Antibody variants against a bacterial helix-turn-helix transcriptional regulator

The surface this antibody Fv covers on its target, a bacterial helix-turn-helix transcriptional regulator, is a pair of strands, the turn joining them, and neighboring helices and loops. Nothing here has been made or tested, so the structures and binding effects are all predictions.

Target sequence: MVEKNPDLCDAFSPSELDFAAMRAKTAEVDGLAEVFKVLGDETRTKILYLLAHQPLCVCDLATILEMTLPAISHHLRLLKAMRLVKYVREGKMVYYSLDDDHIMNLIREAQEHLAEEA

Starting binder: VH: QVQLQQSGPRLVRPSQTLSLTCAISGDSIKSSNVFWSWIRQSPSRGLEWLGRTFFQFQWFNDYAVSVKSRITVNPDTSRNQFTLQLNSVTPEDTALYYCARLSRLEEDSDVVFDYWGQGTLVTVSS VL: QSALTQPASVSGSPGQSITISCTGTSSDPGDDDVVSWYQQHPDKAPKVLLYEDTKRASGVSSRFSGSKSGNTASLTISGLQAEDQADYHCSSYIYGVGYVFGGGTKLTVL

Backbone model:
């Protein structure tokens, strides 16, 4: 007796859709997973959320999140490498801000989704 | 080439509001990593930074403590300009007022006031 | 009363070198703070000369040089020329305060 898996097709029977055209559409999201990978970290999402309210220096972020300067700097370098944050130097201070508002919108949509699962 | 052109009244009575405008050409008021600032100069206090407006993903302001209760700096994106409003002026607000762009001269450098308006001498007198 | 102290005036003869000092405080602006320098001719807006203590802005003559030792920054003008006669201002950023300027130094070329 073969146990059926209710979340899989009972047989392999592909449709007559234009699979080559559909496959070509997957290239439109090449590299997108790296953005979600960044958001899959608790500390980095908190950093981005704080920066959505105002520009903050590394010392501010370390104080708010109760982390060491090297630990915060590591996360900021990863975010900067993905072009999710930018900075400006003003004297001895380095102020970080969001590079654009799309990441804030992604976080907000995810927050709303989580609130709905109850 | 970036140019800052100032305009506004040169005589203001005590207790009134000083208002100046700075029009930007050769750059956008929404440019990244750029701060649009007001600085004044008087014989008794020299150059004195007053405040700024800047855009990163929304508008922010920073104001000097000495004027924070009286100052507003507003952007106008449709006209590519920004304004200074200084309320409740006294003769001690008599000064030469400059707008200036604060920006970096090379990647990852500190920011400096790299472009200045022509200056507007504002006299606060009865 | 500025947090940056400059001499009120300096003078020199053509061809000489002169130095203008800009001294902060023990802490803000202190040893770790960088200084920028501005030149202001009469009836003109200031123009940036140096940033990050020693770097020249584009188009600034190599006769202008900067240094910093402890909380004192210095602007040196070598080969002094008549057109160097101007006011010179130093500036720095203070966290929680904003930008501060020295009182300015009037350079007279004799």
């Amino acid at each position: 007796m073969v146990e059926k898996n209710p979340d899989l097709c009972d047989a392999f029977s592909p449709s007559e859709l234009d699979f080559a055209a559909m496959r070509a559409k997957t290239a439109e999201v090449d590299g997108l997973a790296e953005v979600f990978k960044v958001l899959g970290d608790e500390t980095r999402t908190k950093i981005l959320y704080l920066l959505a309210h105002q520009p903050l220096c590394v010392c501010d972020l370390a104080t708010i999140l109760e982390m060491t300067l090297p630990a915060i700097s590591h996360h900021l370098r990863l975010l900067k490498a993905m072009r999710l944050v930018k900075y400006v130097r003003e004297g001895k201070m380095v102020y970080y801000s969001l590079d654009d508002d799309h990441i804030m919108n992604l976080i907000r949509e995810a927050q709303e989704h989580l609130a709905e699962e109850a | 080439q970036v140019q800052l052109q100032q305009s506004g009244p040169r005589l203001v009575r005590p207790s009134q509001t000083l208002s100046l405008t700075c029009a930007i050409s050769g750059d956008s008021i929404k440019s990244s990593n750029v701060f649009w600032s007001w600085i004044r100069q008087s014989p008794s206090r020299g150059l004195e930074w007053l405040g700024r407006t800047f855009f990163q993903f929304q508008w922010f302001n920073d104001y000097a403590v000495s004027v924070k209760s009286r100052i507003t700096v507003n952007p106008d994106t449709s006209r590519n300009q920004f304004t200074l409003q200084l309320n409740s002026v006294t003769p001690e607000d008599t000064a030469l007022y400059y707008c200036a762009r604060l920006s970096r001269l090379e990647e990852d450098s500190d920011v400096v006031f790299d472009y200045w308006g022509q200056g507007t001498l504002v006299t606060v007198s009865s | 009363q500025s947090a940056l102290t400059q001499p009120a005036s300096v003078s020199g003869s053509p061809g000489q070198s002169i130095t203008i000092s800009c001294t902060g405080t023990s802490s803000d602006p202190g040893d770790d703070d960088v200084v920028s320098w501005y030149q202001q001719h009469p009836d003109k807006a200031p123009k940036v000369l140096l940033y990050e203590d020693t770097k020249r802005a584009s188009g600034v003559s190599s006769r202008f040089s900067g240094s910093k030792s402890g909380n004192t920054a210095s602007l040196t003008i070598s080969g002094l020329q008549a057109e160097d006669q101007a006011d010179y201002h130093c500036s720095s950023y203070i966290y929680g305060v904003g930008y501060v300027f020295g009182g300015g130094t009037k350079l007279t070329v004799l």

Numbering runs sequentially along each chain and follows no antibody scheme. Binder residues are marked VH or VL, and all others belong to the target. Each trial starts from the incumbent, the best design so far, and is compared with it.

Trial 1. Change VL isoleucine 94 to valine and the binder is predicted to bind just like the incumbent. Neither side chain makes steady contact with the target from this CDR-L3 position, so the missing methyl group probably goes unnoticed. Isoleucine stays.

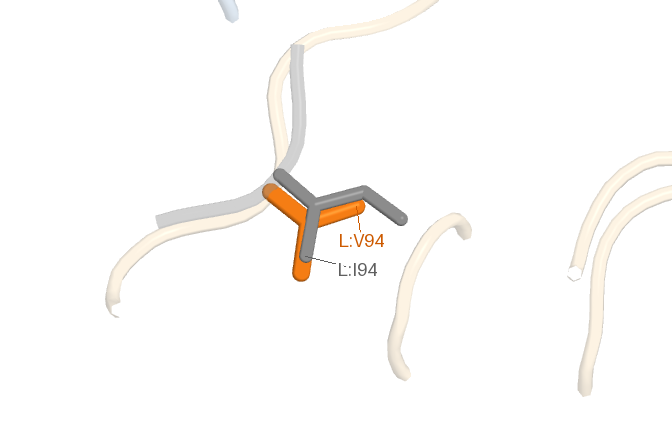
VL isoleucine 94 to valine, with the old side chain gray and the new one orange; target residues, blue in the close-ups, are too distant to appear here. In every panel, a dashed line is a polar contact in that particular model; some don't hold up in repeat predictions, and the text doesn't count them.

Trial 2. For the VL aspartate 33 to tyrosine variant, predicted affinity rises. The aspartate in CDR-L1 lies against Lys92 and forms a salt bridge with it, while the tyrosine has no lasting partner. Nearby, VL Val34 gains contact with Lys92 and VL Tyr93 with Met93, though VL Tyr95 leaves the target's Tyr95. The benefit may come from this resettling, since the tyrosine's own contacts cannot explain it. This variant becomes the incumbent.

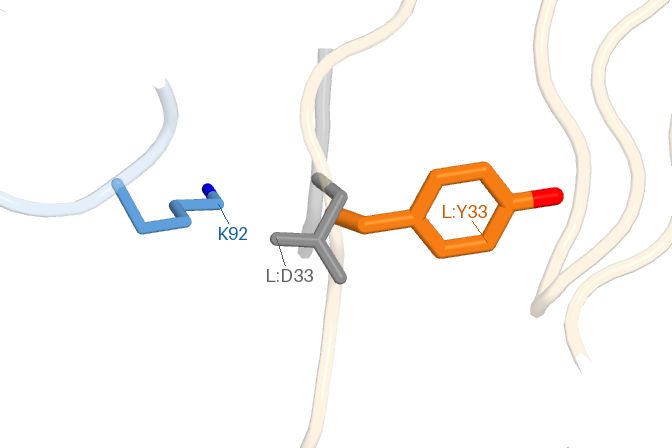
VL aspartate 33 to tyrosine, beside target Lys92.

Trial 3. The binder with VL valine 34 to isoleucine should bind about as avidly as the incumbent. Both side chains rest on Gly91 and Lys92 at the target's turn, and the extra carbon reaches nothing new. The incumbent keeps valine.

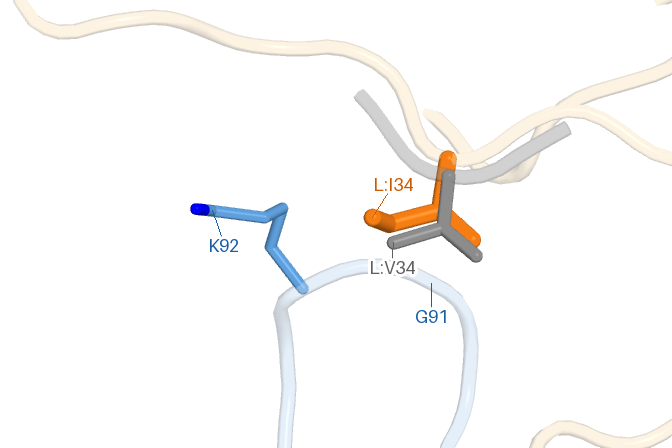
VL valine 34 to isoleucine, with target Gly91 and Lys92.

Trial 4. VH asparagine 33 to serine is likely on par with the incumbent in predicted binding. The asparagine in CDR-H1 sits against Val88, whereas the shorter serine only grazes Tyr87 and Val88. That packing seems to be worth little, and the replacement is not kept.

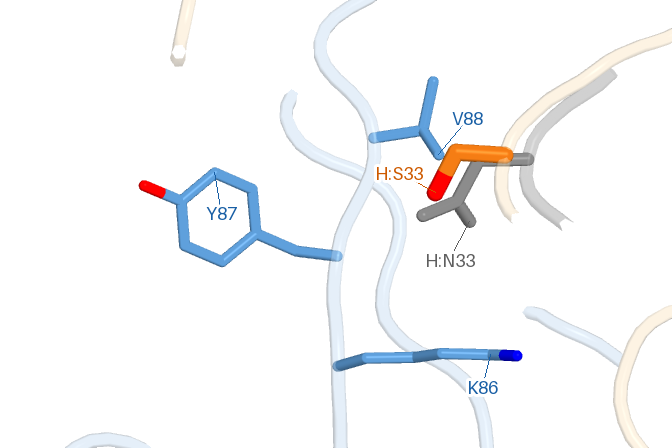
VH asparagine 33 to serine, with target Lys86, Tyr87 and Val88.

Trial 5. The way I see it, VL tyrosine 95 to isoleucine is a large loss for predicted binding. This CDR-L3 tyrosine lies against Cys57 and Met93 and hydrogen bonds to Asp60. With isoleucine, the modelled arrangement is too uncertain to read contacts from. My inference is that a shorter side chain lacking both ring and hydroxyl cannot span those partners. Tyrosine stays.

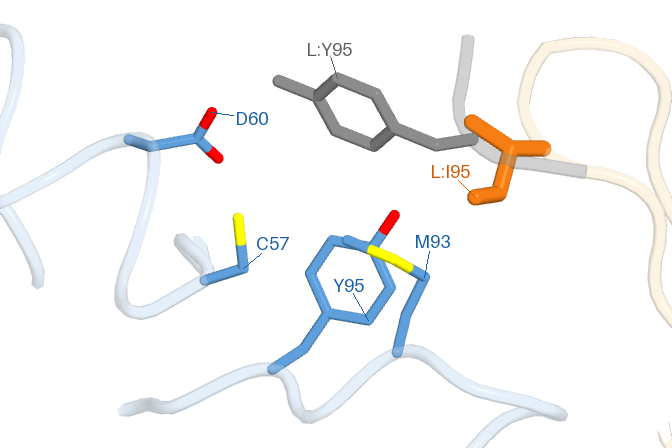
VL tyrosine 95 to isoleucine, with target Cys57, Asp60, Met93 and Tyr95.

Trial 6. A note on VH aspartate 110 to serine: computed binding stays put. Both residues hydrogen bond from CDR-H3 to the Gly91 backbone, while the packing shifts from Glu90 to Arg89. The negative charge looks dispensable, but removing it is no gain in itself. The incumbent stands.

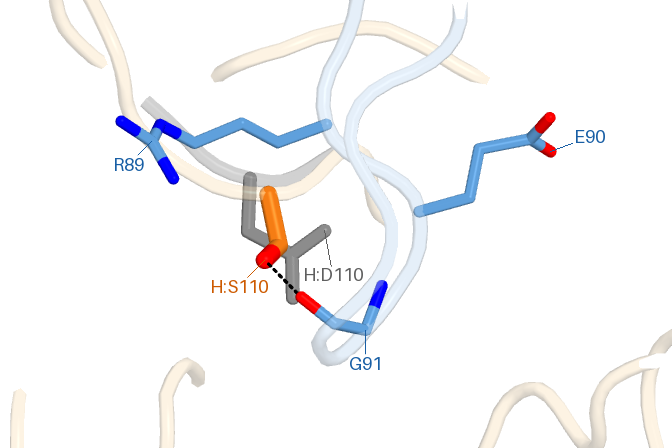
VH aspartate 110 to serine, with target Arg89, Glu90 and Gly91.

Trial 7. Change VH aspartate 110 to valine and you get a stronger predicted binder. Valine gives up the hydrogen bond to Gly91 but lies along Arg89, Glu90 and Gly91 together. Since serine also removes the charge without helping, the broader nonpolar contact is the likelier cause. Even charged residues such as arginine and glutamate have hydrocarbon stems to lean on. Valine is carried forward.

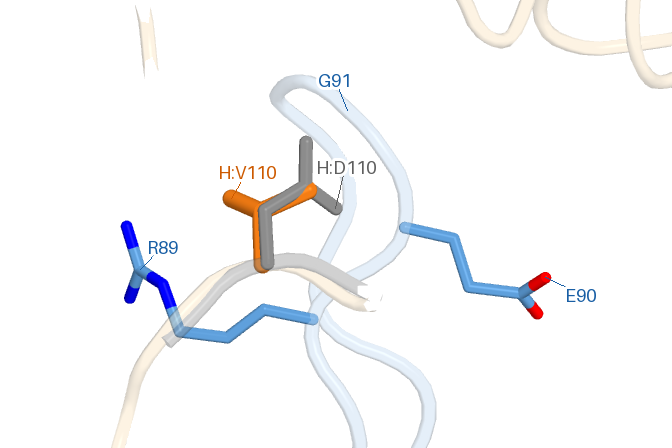
VH aspartate 110 to valine, with target Arg89, Glu90 and Gly91.

Trial 8. For the variant combining VH phenylalanine 60 to asparagine, VL aspartate 32 to arginine and VL tyrosine 95 to aspartate, predicted affinity falls steeply. VH Phe60 covers His53, Gln54 and Pro55, but asparagine only brushes Pro55, which VH Phe54 also lets go. VL Asp95 keeps Met93 and hydrogen bonds to the target's Tyr95, yet loses Cys57 and Asp60. VL position 32 hardly reaches Lys92 either way, and VL Glu52 gains a salt bridge to Arg89. I suspect the missing rings, but cannot divide the blame. None of these is kept.

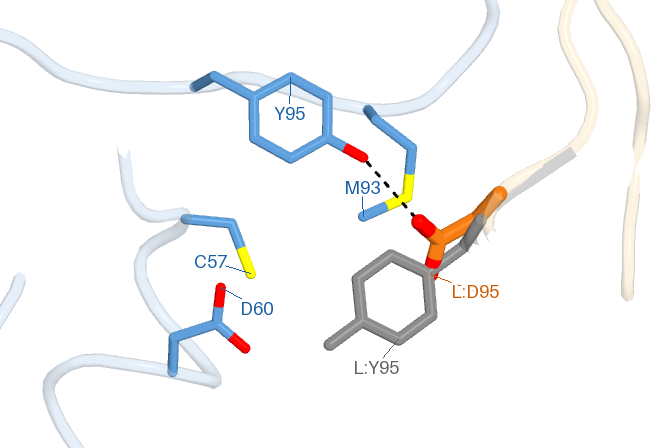
VL tyrosine 95 to aspartate, with target Cys57, Asp60, Met93 and Tyr95.

Trial 9. The binder with VH glutamine 56 to asparagine, VL tyrosine 33 to aspartate and VL valine 34 to isoleucine is expected to bind more avidly than the incumbent. In CDR-H2, VH position 56 trades a hydrogen bond to Ser97 for one to the Leu98 backbone. VH Phe57 leaves Ala52 and picks up Asp99, while VH Gln58 bonds to the Ala52 backbone.

In CDR-L1, the restored VL Asp33 skims Lys92 where tyrosine has no steady contact, VL Asp31 gains a salt bridge to that lysine, and VL Ile34 keeps valine's partners. Earlier, that isoleucine is neutral alone and the tyrosine beats aspartate, so VH Asn56 is a tempting explanation, but no variant isolates it. All three replacements enter the incumbent.

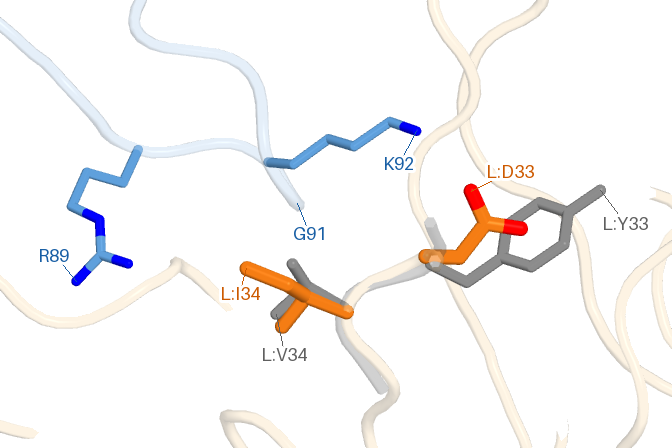
VL valine 34 to isoleucine and VL tyrosine 33 to aspartate, with target Arg89, Gly91 and Lys92.

Trial 10. As I read it, VH glutamine 58 to valine is a non-event for modelled binding. Valine loses the hydrogen bond to the Ala52 backbone and finds no substitute, and VL Tyr95 slips off Cys57. Neither contact appears essential. Glutamine stays.

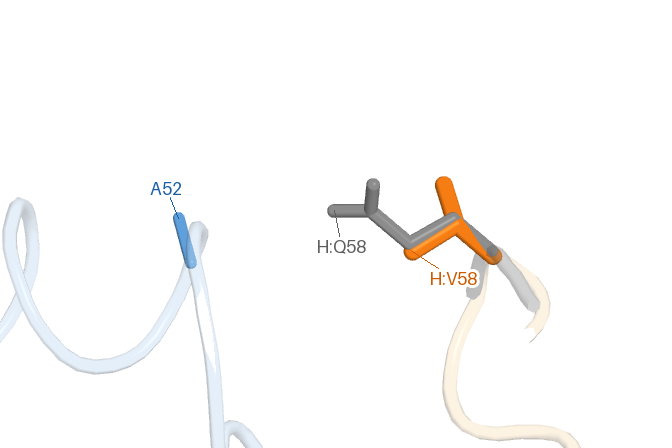
VH glutamine 58 to valine, beside target Ala52.

Trial 11. A note on VH serine 32 to glutamine, VH asparagine 56 to isoleucine and VL glutamate 52 to aspartate together: predicted binding goes down. VH Gln32 preserves the hydrogen bond to Lys86. VH Ile56 rests on Ser97, with no polar group to bond to the Leu98 backbone, and VH Phe57 loses Leu98 too. In CDR-L2, the shorter VL Asp52 reduces a salt bridge with Arg89 to a glancing touch. Any of these losses could matter, and the incumbent stands.

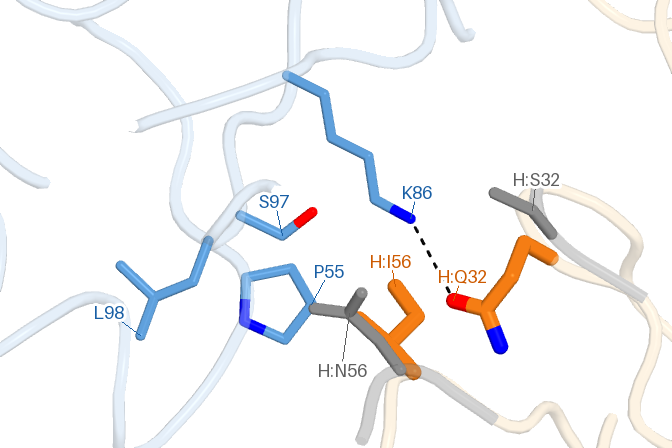
VH asparagine 56 to isoleucine and VH serine 32 to glutamine, with target Pro55, Lys86, Ser97 and Leu98.

Trial 12. Change VH asparagine 56 to histidine, VH valine 110 to asparagine and VL isoleucine 34 to valine, and the predicted result is a much weaker binder. VH His56 sits against Pro55 and Ser97 without the Leu98 bond. VH Asn110 bonds to the Gly91 backbone but gives up Glu90, and VL Val34 keeps Gly91 but not Lys92.

Elsewhere, VH Gln58 loses Ala52 and VH Val111 loses Val88, while Lys92 switches its salt bridge from VL Asp31 to VL Asp28 and meets VL Asp33. The damage may be spread over several loops, and the set is dropped.

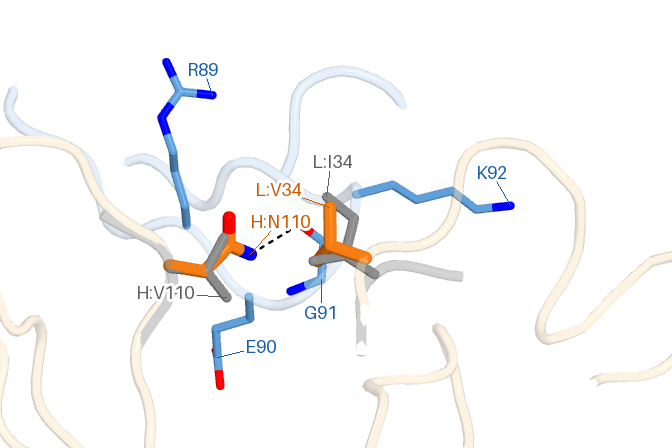
VH valine 110 to asparagine and VL isoleucine 34 to valine, with target Arg89 through Lys92.

Trial 13. For the VL aspartate 31 to asparagine variant, computed affinity stays level. The salt bridge to Lys92 disappears and the neutral amide makes no regular contact. CDR-L1 has other aspartates nearby, which may make any one pairing with this lysine expendable. The incumbent is unchanged.

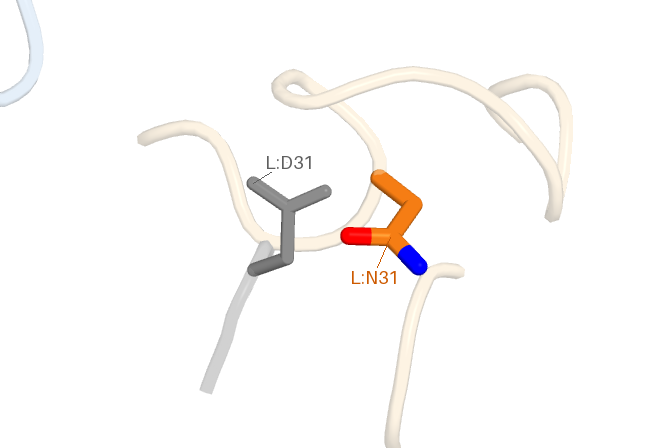
VL aspartate 31 to asparagine, with the old binder laid onto the new pose and no target residue near enough to draw.

Trial 14. The binder with VH arginine 52 to methionine is expected to bind less avidly than the incumbent. This CDR-H2 arginine forms a salt bridge with Glu90, which the uncharged methionine scarcely reaches. Glu90 is surrounded by binder side chains, and an enclosed carboxylate probably needs a countercharge. Arginine stays.

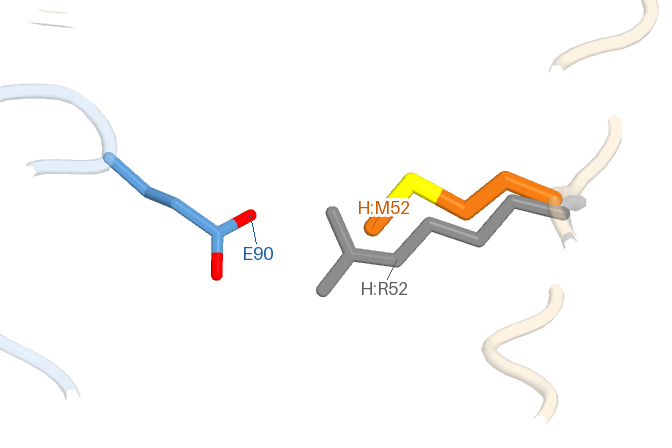
VH arginine 52 to methionine, beside target Glu90.

Trial 15. VH serine 32 to arginine likely makes a poorer binder than the incumbent, going by the prediction. Serine hydrogen bonds to Lys86. Arginine reaches the Asp99 backbone for a new hydrogen bond, but lies against Lys86 with the positive charges close together. Repulsion, perhaps with crowding, plausibly outweighs the new bond. Serine stays.

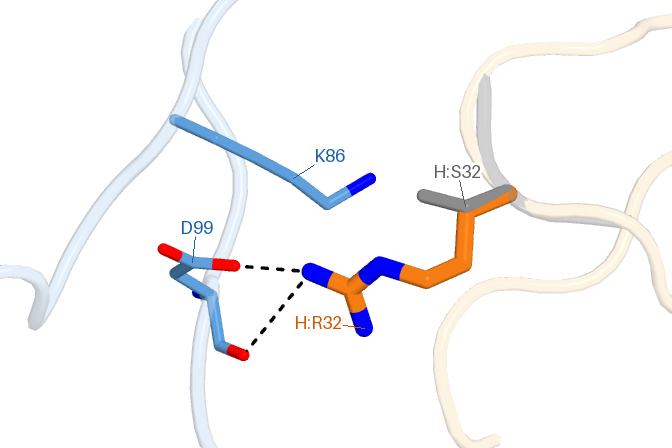
VH serine 32 to arginine, with target Lys86 and Asp99.

Trial 16. To my eye, combining VH serine 32 to threonine, VH phenylalanine 57 to isoleucine and VL tyrosine 99 to glycine is a heavy loss for predicted binding. VH Thr32 loses the bond to Lys86. VH Ile57 holds Leu98, Asp100 and Asp101 but not Asp99. Glycine removes both the packing and the hydrogen bond that VL Tyr99 offers Glu90. VH Val110 also comes off Gly91 and VL Tyr93 stops packing against the target's Tyr95, though VH Asn56 gains a bond to Ser97. The glycine is my main suspect, but it is not tested alone. Nothing is kept.

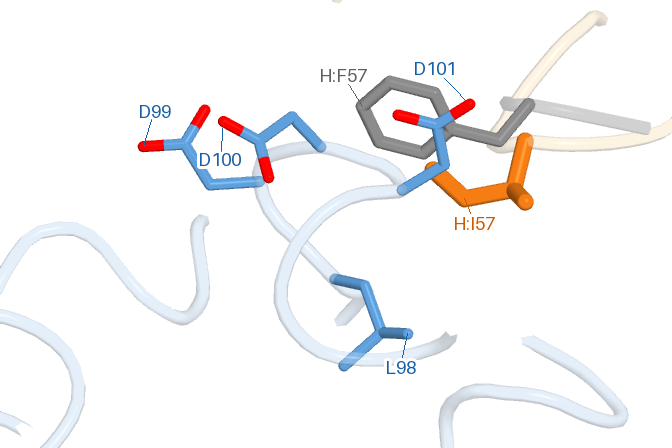
VH phenylalanine 57 to isoleucine, with target Leu98 through Asp101.

Trial 17. A note on VL tyrosine 93 to threonine: modelled binding goes down. This CDR-L3 ring lies against Glu90, Met93 and the target's Tyr95, to which it also hydrogen bonds. Threonine merely grazes Glu90, Gly91 and Lys92, and is presumably too short to fill the space. Tyrosine stays.

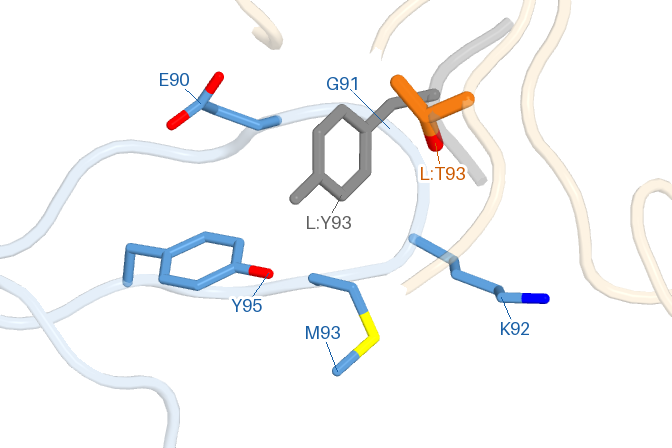
VL tyrosine 93 to threonine, with target Glu90 through Met93 and Tyr95.

The best design overall comes from trial 9 and is predicted to bind far better than the start, with a confidently modelled interface. It carries VH Asn56, VH Val110 and VL Ile34, with VL position 33 back at its original aspartate.

Final binder: VH: QVQLQQSGPRLVRPSQTLSLTCAISGDSIKSSNVFWSWIRQSPSRGLEWLGRTFFNFQWFNDYAVSVKSRITVNPDTSRNQFTLQLNSVTPEDTALYYCARLSRLEEDSVVVFDYWGQGTLVTVSS VL: QSALTQPASVSGSPGQSITISCTGTSSDPGDDDIVSWYQQHPDKAPKVLLYEDTKRASGVSSRFSGSKSGNTASLTISGLQAEDQADYHCSSYIYGVGYVFGGGTKLTVL

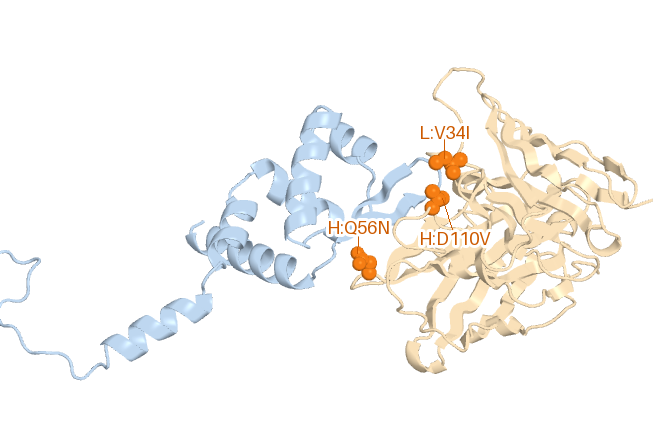
The final complex, with the target pale blue, the binder pale orange, and side chains that differ from the start as orange spheres.

So what does this target want? The predictions favor surrounding Glu90 with a positive charge at VH position 52, a compact nonpolar side chain at VH position 110, and tyrosine at VL position 93, plus another tyrosine at VL position 95 to span Met93 and Asp60. Beside Lys86, they favor a small, neutral hydrogen bonder at VH position 32. On the weaker evidence of combined replacements, they also favor VL Tyr99 against Glu90, rings at VH positions 57 and 60, VH Asn56 reaching the Leu98 backbone, and VL Glu52 reaching Arg89.

Either valine or isoleucine suits VL position 34, and VH positions 33 and 58 and VL positions 31 and 94 tolerate the replacements tried. What the predictions disfavor is shrinking the CDR-L3 tyrosines, taking away the countercharge for Glu90, or putting a positive charge next to Lys86.